Target, the phosphocarrier protein HPr from Eubacteriales: MTVRLQDPEGLHVRNAARIFAAAGDLNAKIRLCLGEKTARADHILELMAMEARAGDFIEIQACGEDAEQAVKTIAQILQK

Starting antibody Fv: VH: QVQLQESGPGLVKPSETLSLTCTVSGYSITSGREWNWIRQPFGKGLEWMGYIDNGDEQTFNPSLKNRVTISRDTSKNQFSLKLSSVTAADTAVYYCARFVLSSDDHYWGQGTTVTVSS VL: DIQMTQSPSSLSASVGDRVTITCRASQDIFTVLNWYQQKPGKAPKLLIYYDDFLHSGVPSRFSGSGSGTDYTFTISSLQPEDIATYFCQQHSLDSRTFGGGTKLEIK

Structure prediction before any mutation:
């Protein structure tokens, strides 16, 4: 699933921490992609290193028992 | 519909081990993460005790670290709490829970009272 | 470990009042904080997660805000059914620490 990052500050430590918490709650392997940059959802520093900005399109990839819930939850965080 | 239900003895003698089981229905415990135990002494606040995660990894409240064991029995879809060397201060309502931060999913058991008394 | 200091411990207000409850964390929790309502004899009920996400079916009079270490829970217009004890809970790292609770009563 690909979503537009709505937060006017882009991807920052607060929404990255929400993504990290979601990854810890769910039985899924989750990655975020911005062009050729990728980040594991369970790695705060990788998330920050993407340097995603407001309006960027971020692809959410998940696999595992909770993959559908993971995509839904991460999308909601990014679109808040 | 996912449900969590605590079970175990309501009375435990001082110095013994408190043992409780949480039975999960409507969801496989191997499909989820972070299966928690929380307690609440009467008229007081909630105390997070710890959780068990995938691979049987356990995380505990540091104040209880050496007394708490959490385990899973995946064949019965259950996870369990053991609290050693109990005293009257361990008298409380005990809850099992799964903290999924989403619009739709967040699960607590109804709670079971455990009294520590001679 | 992360300590949560919740205040006030009890509060009395009238129907229609704006009610504010605060939680302070011992370190930054990056808005990964929940608010629960607990009625006597019942398990806690999730109202708000990630500081400002409203749980399904929760009335819009409930809201959260905050950042860093300081978080605020608000009931914009108190209703009789809001009599309960309220708890915050941090969910930021590998622990799940609760605040001490606020017992809310109607005058």

The site covered one helical stretch of HPr from V13 to D25, the adjoining loop at L26 and N27, and a second stretch from E65 to K80. Initially the light chain lay against the basic R14, R18 and K80 and nearby hydrophobic residues, while the heavy chain mainly met the polar patch around D25, N27 and D66. Numbering is sequential along each chain, and residues not marked heavy or light belong to HPr. Nothing was measured in a lab: the structures were predicted, and each effect was judged by a computed interface score. Each variant was built on the best design so far, called the reference.

The first variant was light T31D. The threonine rested against R14 and hydrogen-bonded to R18. The edit was predicted to weaken binding greatly, and no reliable complex emerged. An acid beside two arginines looks attractive, but the threonine's shape and hydrogen bond may have mattered more than charge.

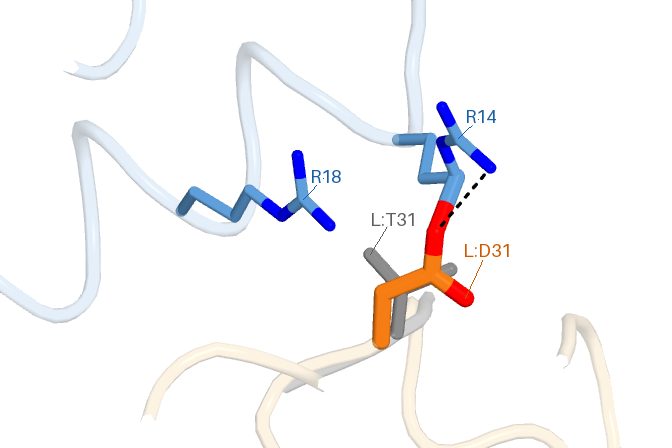
Light T31D beside HPr R14 and R18, with the old side chain gray, the new one orange and target residues blue. Only one of the repeated predictions is pictured each time, with dashes for its possible hydrogen bonds; the text counts only contacts that most of the models share.

Heavy F99L replaced a CDR-H3 phenylalanine that only grazed D25. It ranked better and became the reference. The leucine was just as peripheral, but heavy V100 now packed against D25 and light R96 formed a salt bridge with it, while heavy T30 lost a backbone hydrogen bond to N27. The smaller side chain probably helped indirectly, by letting its neighbors settle around D25.

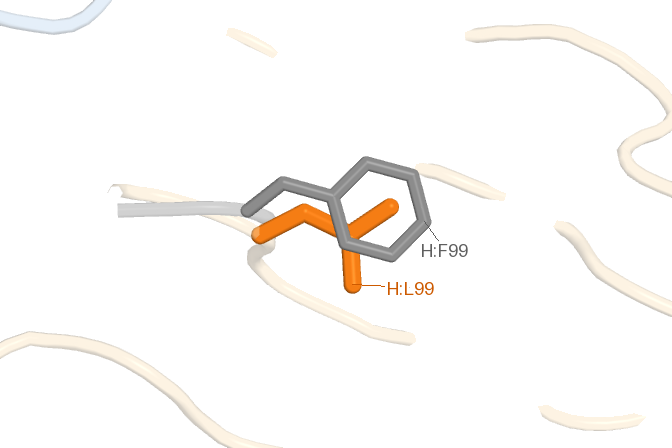
Heavy F99L, with no target residue near enough to be drawn.

Next came heavy R33Y + light T31W. The arginine lay along G24 through N27 and hydrogen-bonded to the G24 backbone, and the threonine held R14 and R18. The pair was expected to reduce affinity sharply and gave no dependable model. Either aromatic ring could have been too bulky for its polar surroundings.

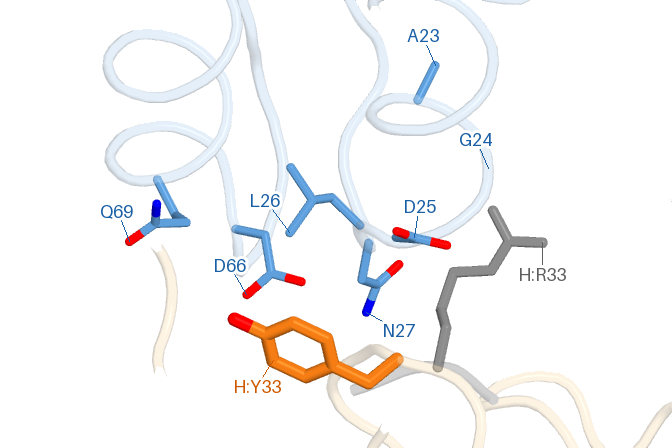
Heavy R33Y, laid onto the earlier pose, near HPr A23 through N27, D66 and Q69.

Heavy S103P changed a serine that just brushed K72. It was predicted to be neutral, so the reference stayed. Proline packed against K72, T73 and Q76, and heavy D105 gained a hydrogen bond to Q69. The contacts do not explain why this brought no benefit.

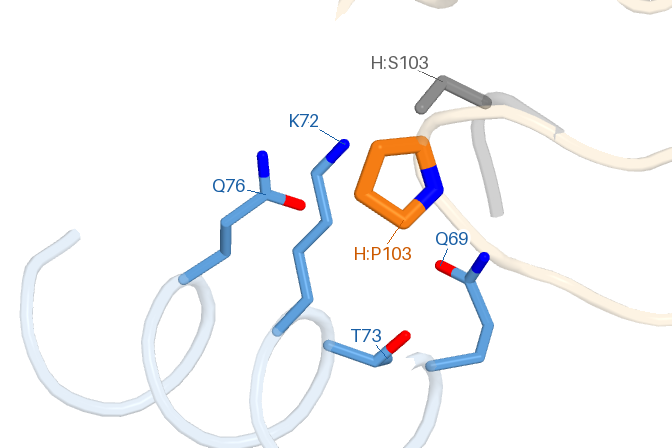
Heavy S103P with HPr Q69, K72, T73 and Q76.

Heavy R33K + light H91S altered the arginine along G24 through N27 and a histidine that packed against and hydrogen-bonded to D25. This variant was superior by the score, and both edits were carried forward. The lysine kept contact with D25 through N27 and bonded to the A23 backbone instead, while the serine only skimmed A21.

CDR-H3 also shifted its contacts. Heavy S102 gained packing and a hydrogen bond at T73, and heavy S103 met Q69. Lost were the packing of heavy V100 on D25, the heavy D104 salt bridge to K72 and one light Y50 hydrogen bond to R18. Two smaller side chains may have let the Fv reseat, though neither edit can be credited alone.

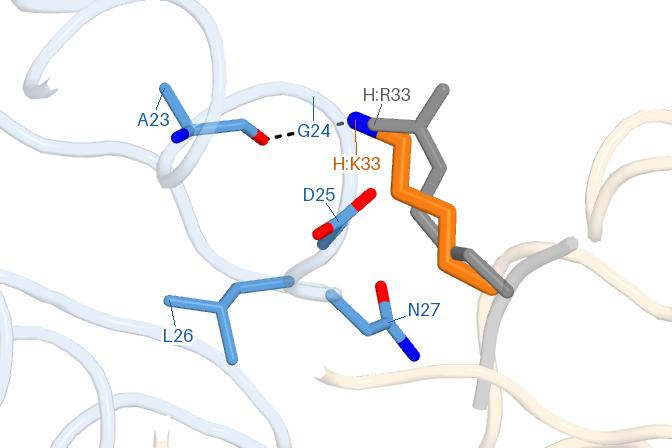
Heavy R33K alongside HPr A23 through N27.

Heavy S103P was then tried on this new reference, where the serine packed against Q69. This time it was predicted to be strongly deleterious. Proline reached K72 and Q76, and contacts appeared at D25, E65 and D66, but heavy S102 let go of T73 and light Y50 stopped packing on A22. Proline's rigid backbone plausibly disrupted the neighboring T73 contact, which the earlier reference did not have to lose.

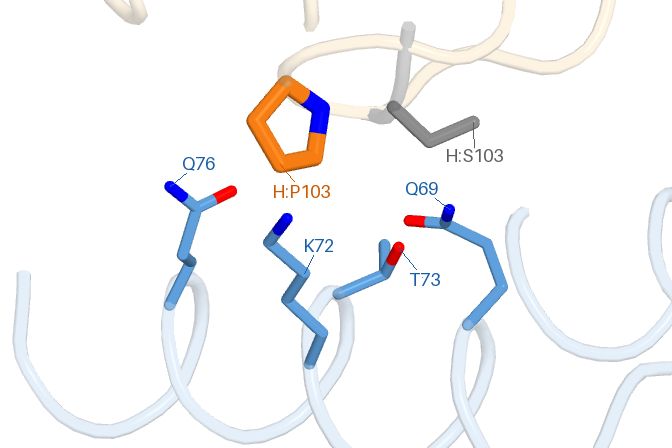
Heavy S103P, with the old binder laid onto the new pose, near HPr Q69, K72, T73 and Q76.

Heavy K33R + light S91L swapped the lysine bonded to A23 and the serine at the edge of A21. It ranked far worse, with no trustworthy placement on HPr. Arginine had been tolerated earlier, which casts suspicion on a greasy leucine near the charged D25, but the edits were not separated.

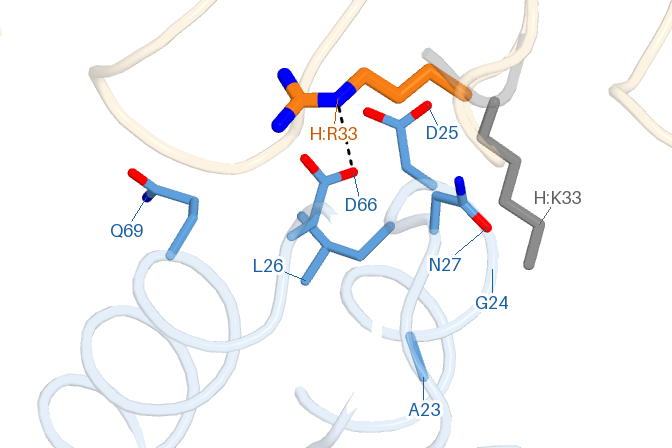
Heavy K33R near HPr A23 through N27, D66 and Q69.

Heavy S103D + light T31D put acids in place of the serine on Q69 and the threonine on R14 and R18. Predicted binding weakened greatly, and the pose was uncertain. Light T31D had already done this alone, so little can be concluded about heavy S103D.

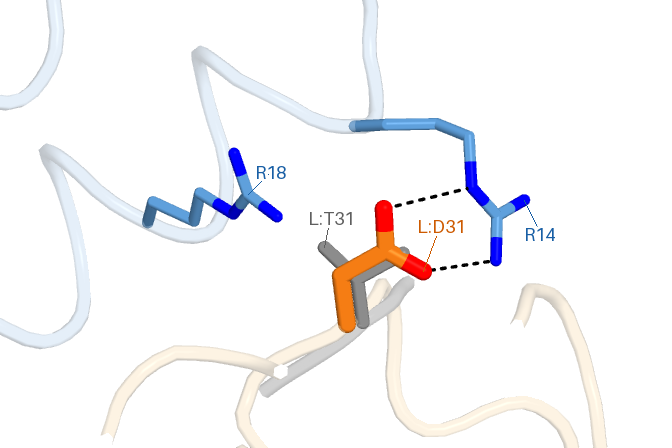
Light T31D next to HPr R14 and R18.

Light V32K replaced a valine nestled against A17 and R18. The result was far inferior by the score and could not be placed reliably. A long, positive side chain likely suited neither the snug contact with alanine nor the nearby arginine.

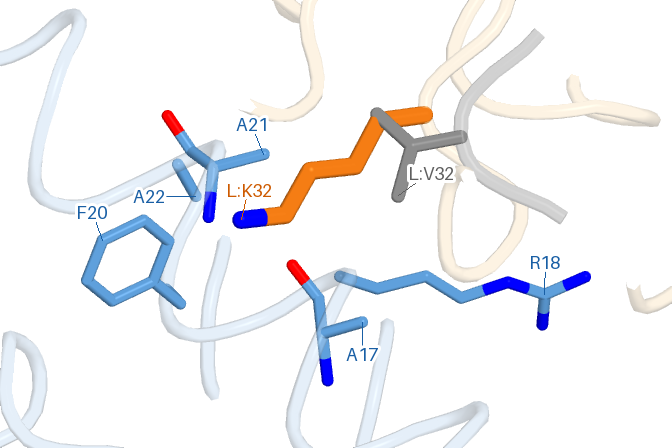
Light V32K, laid onto the earlier pose, with HPr A17, R18, F20, A21 and A22.

Heavy S102T + light T31A changed the residues hydrogen-bonded to T73 and R18, respectively. A large reduction in affinity was expected. Heavy T102 preserved both T73 interactions, whereas light A31 still touched R14 but lost the R18 bond. Heavy S31 traded packing for a hydrogen bond at E65, and heavy D105 came close to the like-charged D66. The missing R18 bond is a plausible cause, though it was not isolated.

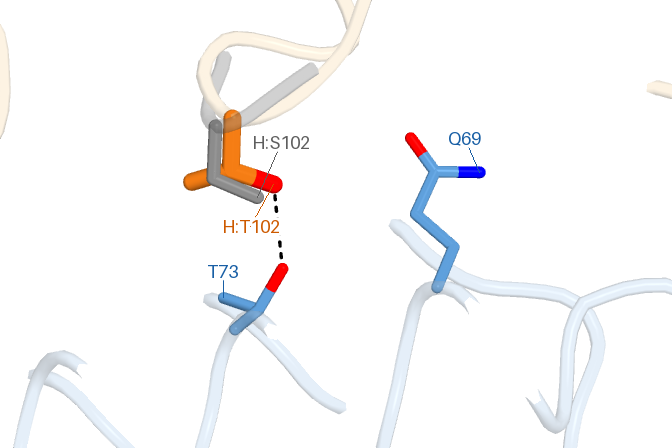
Heavy S102T with HPr Q69 and T73.

Heavy G32S + heavy R98I replaced a glycine just reaching N27 and an arginine salt-bridged to D66. It ranked worse. The serine only grazed N27 and E65, and the isoleucine made no stable contact with HPr. Heavy S31 and heavy N54 both lost their hydrogen bonds to N27, and heavy D105 approached D66. Giving up a charge partner and two hydrogen bonds probably accounted for the drop.

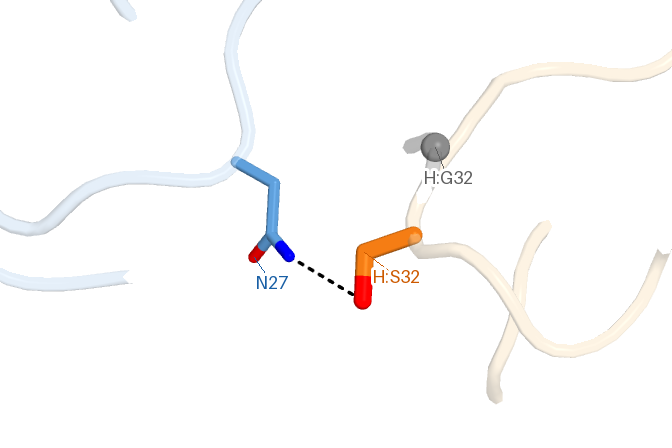
Heavy G32S beside HPr N27.

Light T31E returned to the threonine on R14 and R18. It was predicted to be strongly deleterious. Glutamate packed against R14 and formed a salt bridge with it, but the R18 hydrogen bond disappeared and heavy D105 again neared D66. The new ion pair apparently could not replace the threonine's fit against both arginines.

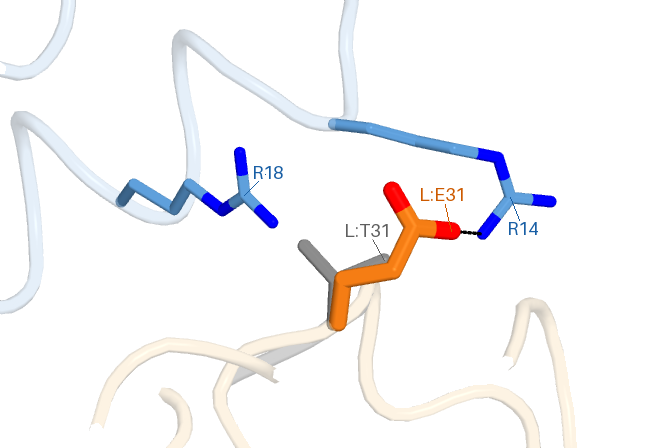
Light T31E with HPr R14 and R18.

Heavy S102Y + light F53R changed the serine on T73 and a phenylalanine lying against R18, Q76, I77 and K80. The variant ranked far worse and yielded no convincing complex. Tyrosine may have crowded T73, or arginine may have given up hydrophobic packing while facing two positive residues.

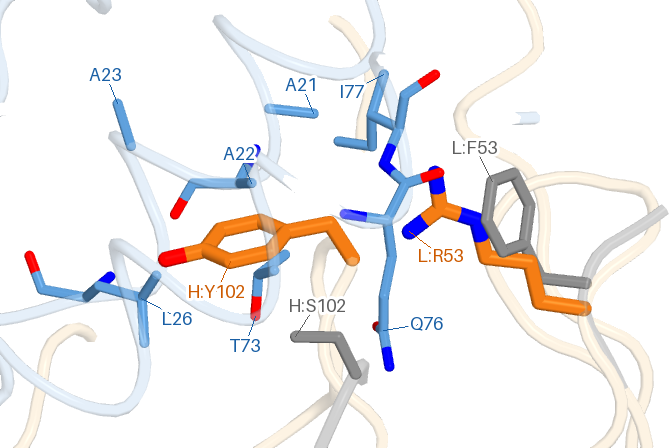
Heavy S102Y + light F53R, laid onto the earlier pose, with HPr A21 through A23, L26, T73, Q76 and I77.

Heavy S103H + light D51G replaced the serine on Q69 and an aspartate at the fringe of R18. This was predicted to weaken binding severely, leaving the pose undetermined. The old contacts were too modest to explain that, although a bulkier CDR-H3 or a looser, less acidic CDR-L2 could have contributed.

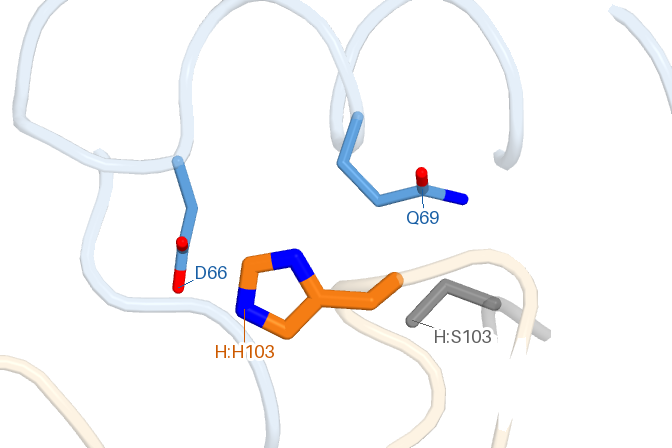
Heavy S103H near HPr D66 and Q69.

Heavy S31N + heavy L101Y changed a serine that touched E65 and bonded to N27 through the backbone, and a leucine that scarcely reached D25. The pair was expected to enhance affinity and became the reference. Asparagine kept both of the serine's contacts, and tyrosine now packed against D25. That added surface is the likelier explanation, but neither edit was tested alone.

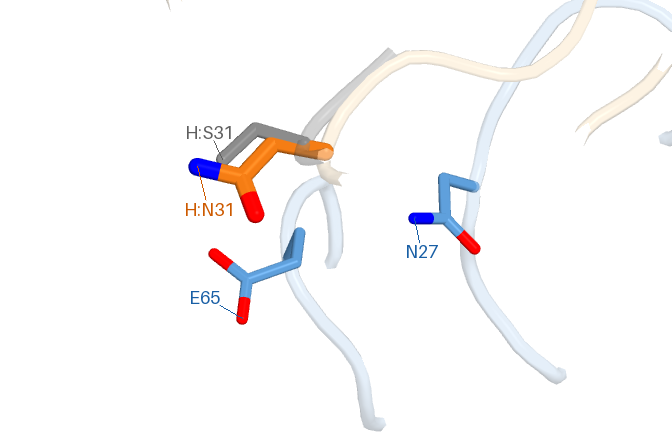
Heavy S31N with HPr N27 and E65.

That made the best design heavy S31N + R33K + F99L + L101Y with light H91S. It ranked far better than the start and had a confidently predicted interface.

Final sequence: VH: QVQLQESGPGLVKPSETLSLTCTVSGYSITNGKEWNWIRQPFGKGLEWMGYIDNGDEQTFNPSLKNRVTISRDTSKNQFSLKLSSVTAADTAVYYCARLVYSSDDHYWGQGTTVTVSS VL: DIQMTQSPSSLSASVGDRVTITCRASQDIFTVLNWYQQKPGKAPKLLIYYDDFLHSGVPSRFSGSGSGTDYTFTISSLQPEDIATYFCQQSSLDSRTFGGGTKLEIK

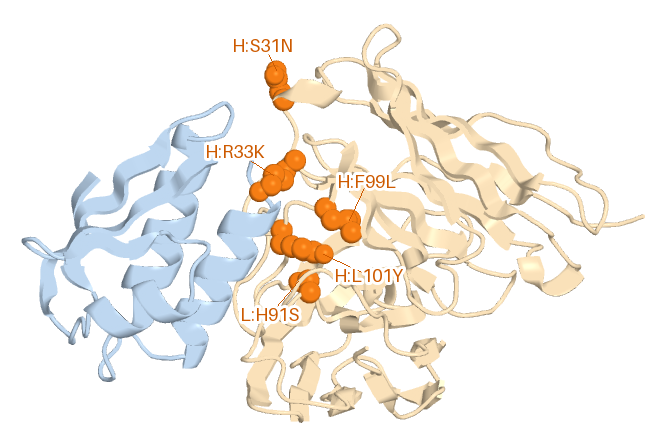
The final complex, with HPr pale blue, the Fv pale orange and side chains that differ from the start as orange spheres.

Against the basic, partly hydrophobic side of this site, the predictions favored keeping the original light-chain contacts: threonine at light 31 for R14 and R18, compact valine at light 32, aromatics at light 30, 50 and 53 against the helices, and light D52 paired with R18 and K80. Around the acidic side they favored positive residues, with heavy K33 along D25 through N27, light R96 on D25 and heavy R98 on D66. The best combination also had heavy N31 and N54 bonded to N27, heavy Y101 on D25, smaller residues at heavy 99 and light 91, and serines at heavy 102 and 103 against T73 and Q69.

The clearest things to avoid were acids at light 31, lysine at light 32, and proline at heavy 103 once heavy S102 had engaged T73. Bulky replacements at heavy 33, 102 and 103 and removal of heavy R98 also fared poorly in the predictions, although only alongside other edits.